# Nanobody trials against a Vibrio tetratricopeptide repeat protein

The surface covered by the binder was a mostly helical face of a tetratricopeptide repeat protein from an unclassified Vibrio. It combined aromatic and aliphatic patches with an acidic loop residue. The binder was a nanobody of 125 residues. All structures and outcomes here were computed rather than measured, with each effect taken from a prediction model's rating of the interface.

Target sequence: MKAYTKLLASLVLLSGAYGAPGFANTPELSDKTFRTVNKVQELIATEKYADALSKLNSALSSTSKKQYDRAVLLQQMGFLYSLQDDYPKAAKYFADALSLNALPVPVAQHVRYSLAQLYLAEGQFKKSVATMNEWFKIAETTEEKPQAHAYITLASAYVQ

Starting nanobody: QVQLVESGGGVVQPGRSLRLSCAASGSTFSIDRMGWYRQAPGKQRELVASIHVFLGLTNYADSVKGRFTISRDNSKNTMYLQMNSLKPEDTAVYYCYARAMAAIGGGKSGRTNYWGQGTQVTVSS

Numbering ran sequentially along each chain and followed no antibody scheme. In the starting model, the binder's Arg33, Arg99 and Arg111 gathered around target Asp85, while its Asp32 and His52 hydrogen-bonded to target Tyr87. The binder's Phe54, Leu55 and Leu57, all in CDR2, lay against largely hydrophobic parts of the helices. Each trial was made from and compared with the baseline, meaning the best design up to that point.

Trial 1. With glutamine in place of Arg99 in CDR3, the design ranked lower, and the baseline stood. The arginine had formed a salt bridge with target Asp85, whereas the glutamine rested against target Leu83 in a different binding pose. Glutamine is polar but neutral, so the loss of the charge pair probably removed an anchor.

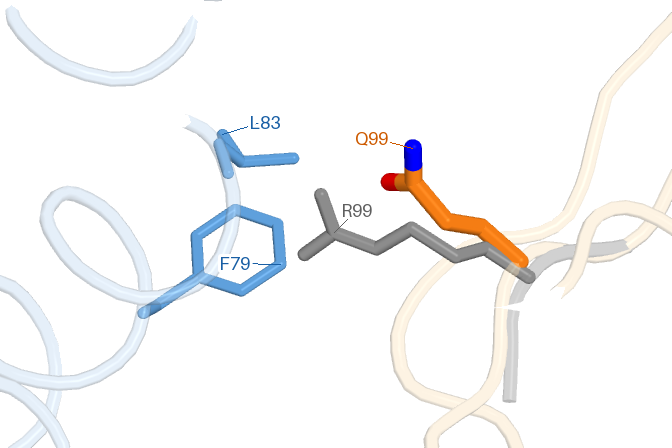
Glutamine (orange) in place of binder Arg99 (gray), with target Phe79 and Leu83 in blue and the old binder laid onto the new pose. In every panel, a dashed line is a polar contact in that particular model; only those that persist from model to model count as bonds in the text.

Trial 2. Tyrosine in place of Arg99 gave a large predicted loss and was dropped. The model could not place this variant reliably, so no new contacts could be read. Like glutamine, tyrosine could not supply the salt bridge to target Asp85, and the two results together suggested that the positive charge mattered.

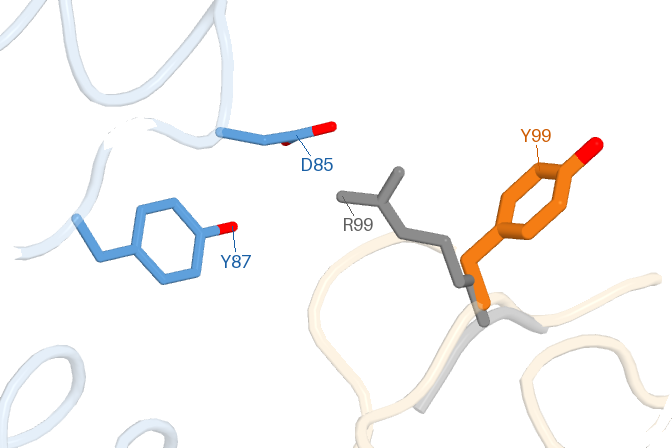
Tyrosine in place of binder Arg99, laid onto the earlier pose beside target Asp85 and Tyr87.

Trial 3. Tryptophan in place of Phe29 and asparagine in place of Arg33, both in CDR1, ranked far lower, and neither was kept. The phenylalanine had touched target Leu120, Ser156 and Gln160. The arginine had paired with target Asp85 and hydrogen-bonded to the backbone of target Leu83. No dependable pose emerged for the variant, and the larger ring, the lost charge or both could have been responsible.

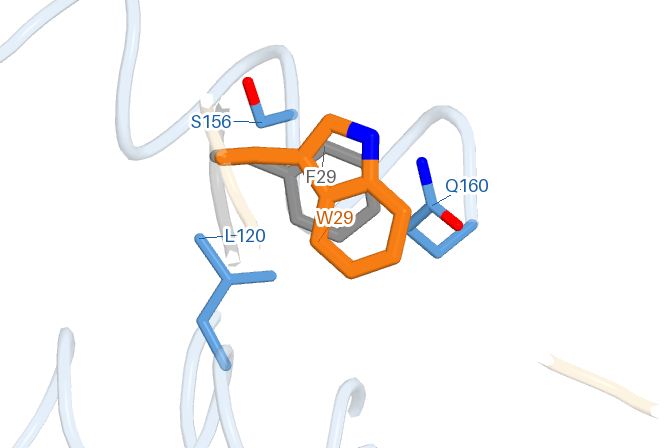
Tryptophan in place of binder Phe29, laid onto the earlier pose with target Leu120, Ser156 and Gln160.

Trial 4. Glutamate in place of Gly110 in CDR3 produced a predicted gain and entered the baseline. Neither residue made steady contact with the target, but the pose shifted. Binder Phe54 came to lie against target Ser114, and binder Ser109 gained a hydrogen bond to the backbone of target Ala121. Binder Phe29 left target Leu120 and Gln160, and binder Asp32 lost its packing against target Tyr87. Replacing a flexible glycine may have altered the loop's preferred shape, although the contacts did not establish a cause.

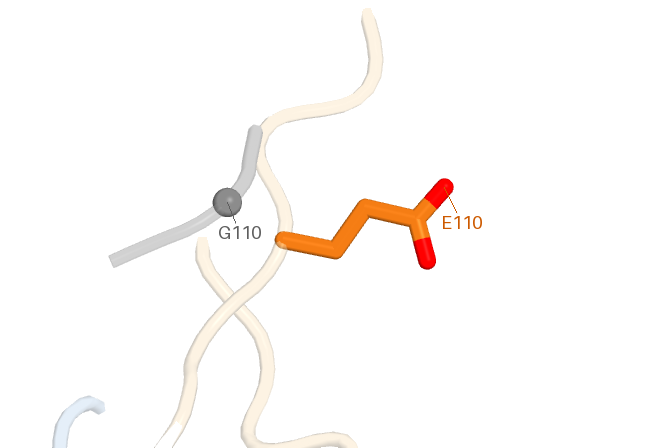
Glutamate in place of binder Gly110, with no target residue near enough to be drawn.

Trial 5. With tyrosine in place of Phe54 in CDR2, the nanobody was predicted to bind much more weakly, and the change was discarded. The phenylalanine had sat against target Ser114, Gln117 and Leu118, with its backbone bonded to target His110. In a shifted pose, the tyrosine touched target Tyr87, Gln117, Leu118 and Ala121, and its backbone bonded to target Ser114. Binder Leu55 lost contact with target Phe94, as did binder Met101 with target Tyr87. The added hydroxyl may have been hard to accommodate without disturbing nearby packing.

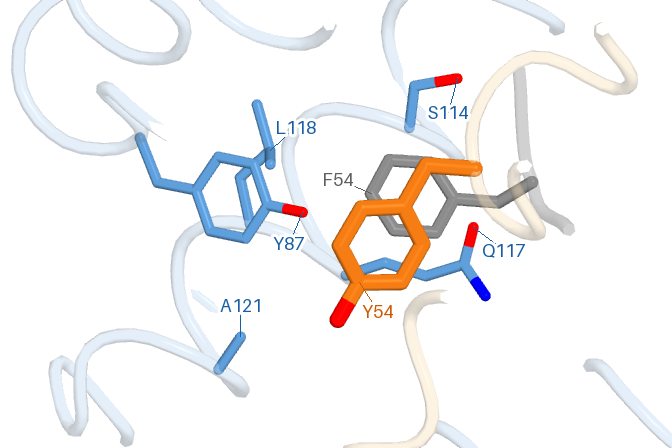
Tyrosine in place of binder Phe54, among target Tyr87, Ser114, Gln117, Leu118 and Ala121.

Trial 6. Lysine in place of Phe54 ranked far lower, so phenylalanine stayed. The prediction settled on no trustworthy arrangement of the complex. A flexible, charged chain was probably a poor substitute for a flat ring against target Gln117 and Leu118. Both replacements tried at this position added polarity, which suggested a preference for a nonpolar side chain.

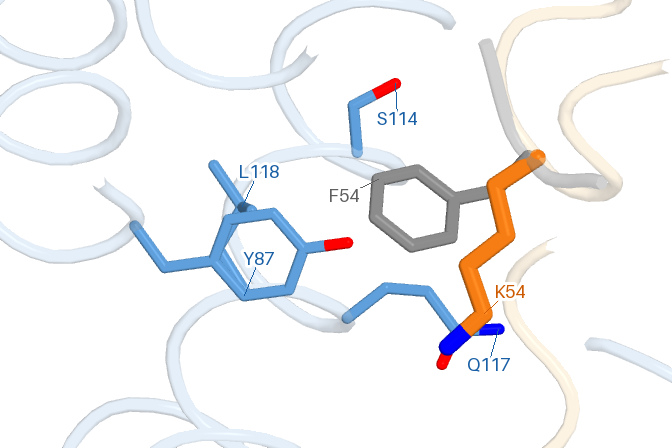
Lysine in place of binder Phe54, laid onto the earlier pose with target Tyr87, Ser114, Gln117 and Leu118.

Trial 7. Lysine in place of Arg33 in CDR1 brought a large predicted loss and was not carried forward. The arginine had bonded to the backbone of target Ser82 and Leu83 while forming a salt bridge with target Asp85. The lysine held no steady contact, and the pose moved. Charge alone therefore seemed insufficient. Arginine's broad guanidinium group can donate hydrogen bonds to several spaced acceptors, an arrangement that lysine's single amine cannot easily reproduce.

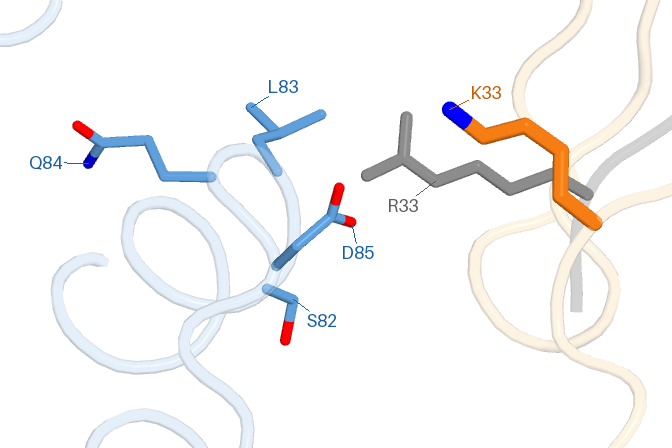
Lysine in place of binder Arg33, beside target Ser82, Leu83, Gln84 and Asp85.

Trial 8. The variant with methionine in place of Leu55 in CDR2 was expected to be a weaker binder and was set aside. Methionine kept the leucine's contacts with target Phe79, Ser82 and Phe94 and added target Leu83. However, the pose shifted, binder Arg33 lost its bond to the backbone of target Ser82, and binder Phe54 no longer packed against target Ser114. The more flexible chain may have fitted this hydrophobic patch less snugly than a branched one.

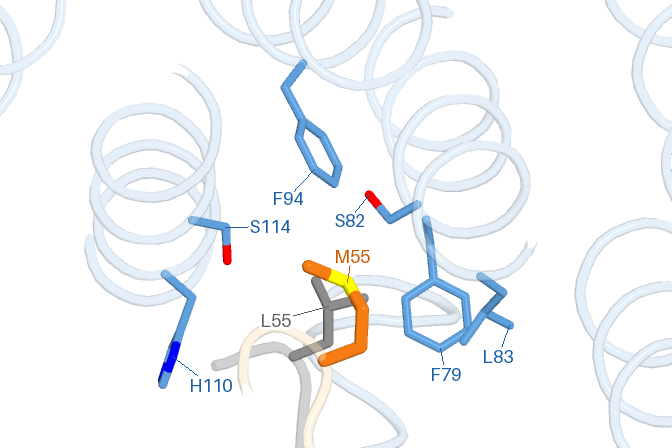
Methionine in place of binder Leu55, with target Phe79, Ser82, Leu83 and Phe94 among its neighbours.

Trial 9. Phenylalanine in place of Leu55 ranked lower, leaving the baseline as it was. The ring retained contact with target Phe79, Ser82 and Phe94 and also reached target Ser114. Meanwhile, binder Phe54 lost its packing against that serine, and binder Met101 came away from target Tyr87. As with methionine, a longer hydrophobic side chain touched more of the target without benefit, perhaps because it displaced its neighbours.

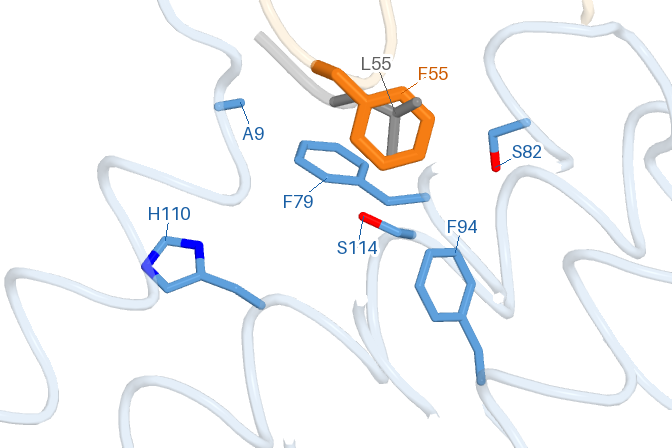
Phenylalanine in place of binder Leu55, near target Phe79, Ser82, Phe94 and Ser114.

Trial 10. Serine in place of Phe29 in CDR1, together with glutamine in place of Ala103 in CDR3, gave a predicted loss, and both were dropped. The serine hydrogen-bonded to target Ser156, where the ring had rested. The glutamine bonded to the backbone of target Ala121, whereas the alanine had touched target Phe125. Binder Ser109 lost its own bond to that backbone. Exchanging nonpolar contacts for hydrogen bonds, which must compete with water, may have been a poor trade, but the two effects could not be separated.

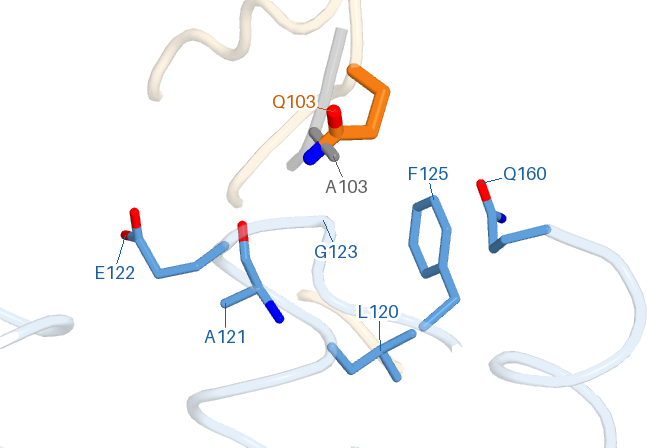
Glutamine in place of binder Ala103, near target Leu120, Ala121, Glu122 and Phe125.

Trial 11. With histidine in place of Thr58 in CDR2, the design was predicted to bind more weakly, so threonine remained. Neither side chain engaged the target steadily. The pose shifted, binder Leu57 left target Leu83, and the backbone of target Ser82 bonded to binder His52 instead of binder Arg33. The effect appeared to be indirect, and the contacts gave no clear reason for it.

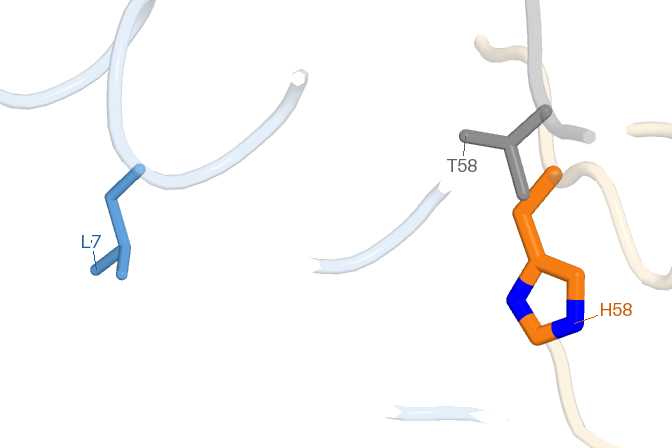
Histidine in place of binder Thr58, with target Leu7.

Trial 12. Arginine in place of Ser109 in CDR3 ranked higher and joined Glu110 in the baseline. The serine's hydrogen bond to the backbone of target Ala121 gave way to packing against target Pro88 and a salt bridge with target Glu122. The long, positive side chain probably helped by reaching an acidic group that serine had left unused. As the pose shifted, binder Phe29 regained target Leu120 and Gln160, but those contacts had also returned in lower-ranked variants and were unlikely to explain the gain alone.

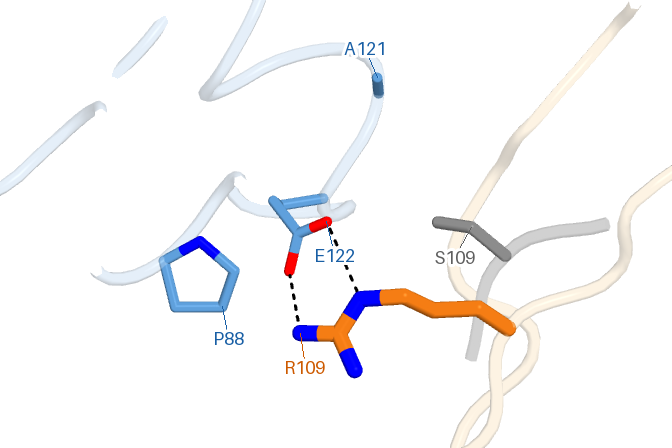
Arginine in place of binder Ser109, with target Pro88, Ala121 and Glu122.

Trial 13. Phenylalanine in place of Asp32 in CDR1 led to a large predicted loss and was rejected. The aspartate had sat close to the like charge of target Asp85, an apparent liability, but it had also touched and hydrogen-bonded to target Tyr87. The variant could not be positioned with any certainty. Losing that bond, or forcing a bulky ring into a polar cluster, may have outweighed any relief of repulsion.

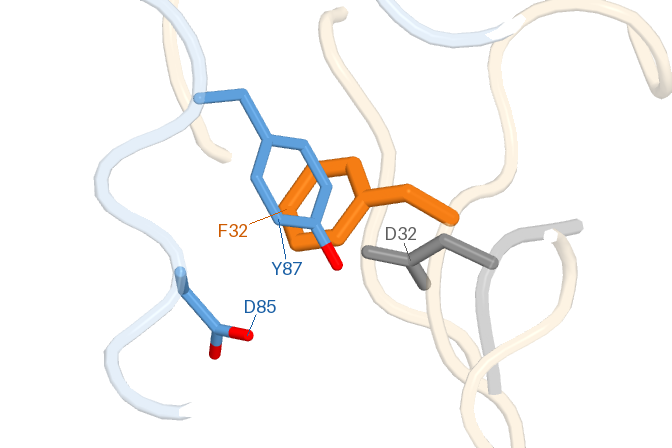
Phenylalanine in place of binder Asp32, laid onto the earlier pose next to target Asp85 and Tyr87.

Trial 14. Isoleucine in place of Leu57 in CDR2 left the ranking essentially unchanged and was not adopted. Both side chains lay against target Leu83, and a contact with target Ser10 was exchanged for one with target Leu7. The two isomers, alike in size and hydrophobicity, seemed interchangeable here.

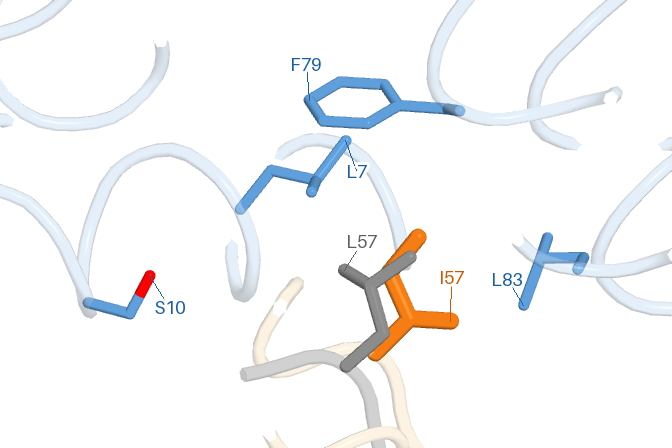
Isoleucine in place of binder Leu57, with target Leu7, Ser10, Phe79 and Leu83.

Trial 15. With isoleucine in place of Leu55 and tyrosine in place of Leu57, the nanobody was predicted to bind more tightly, and both CDR2 changes were kept. The isoleucine preserved packing against target Phe79, Ser82, Leu83 and Phe94, although the backbone bond from this position to target His110 disappeared. The tyrosine stayed on target Leu83 and reached target Ile44 instead of Ser10. Binder His52 also gained packing against target Ser82 and a hydrogen bond to its backbone. A compact branched residue beside a longer aromatic one may have covered the surface better, but neither change was tested alone.

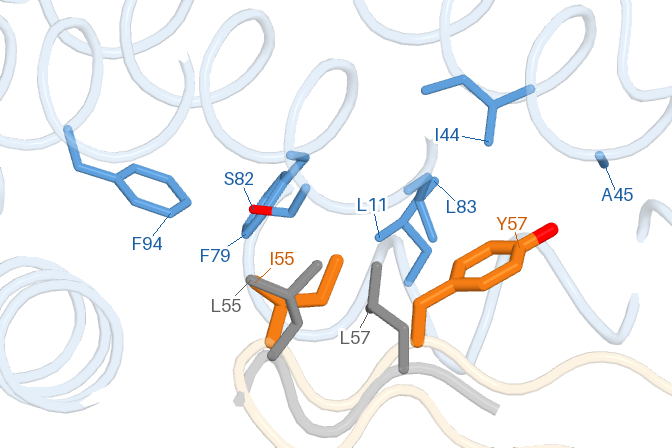
Isoleucine in place of binder Leu55 and tyrosine in place of binder Leu57, near target Ile44, Phe79, Ser82, Leu83 and Phe94.

The design from trial 15 was the best overall, carrying Ile55, Tyr57, Arg109 and Glu110. It ranked far higher than the starting nanobody, and its interface was predicted with confidence.

Final nanobody: QVQLVESGGGVVQPGRSLRLSCAASGSTFSIDRMGWYRQAPGKQRELVASIHVFIGYTNYADSVKGRFTISRDNSKNTMYLQMNSLKPEDTAVYYCYARAMAAIGGGKRERTNYWGQGTQVTVSS

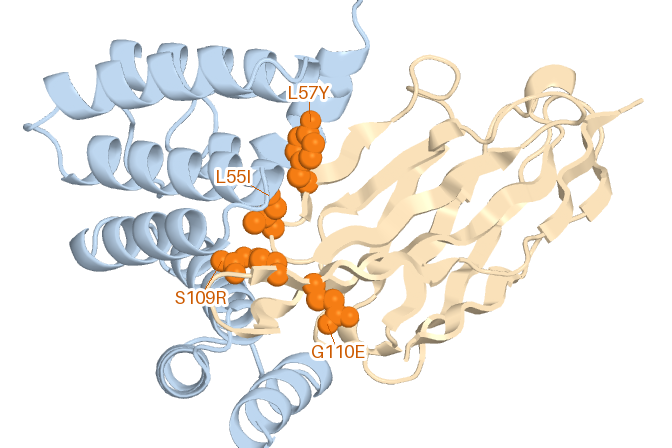
The whole final complex, with the target in pale blue, the binder in pale orange and the side chains that differ from the start as orange spheres.

The predictions favored positive charge facing the target's acidic residues. Binder Arg33 and Arg99, supported by Arg111, engaged target Asp85, while binder Arg109 reached target Glu122. The binder's Asp32 and His52 supplied hydrogen bonds to target Tyr87. In CDR2, the favored arrangement was a nonpolar ring at position 54 against target Gln117 and Leu118, and a branched aliphatic residue at 55 against target Phe79 and Phe94. The best pairing was isoleucine at 55 with tyrosine at 57. Glutamate at binder position 110 was favored over glycine despite making no steady contact.

The predictions argued against neutral residues at binder position 99, even a conservative lysine at 33, added polarity at 54, longer side chains at 55 and a bulky ring at 32. Binder Phe29 appeared safest left in place, although it was only ever altered alongside another residue.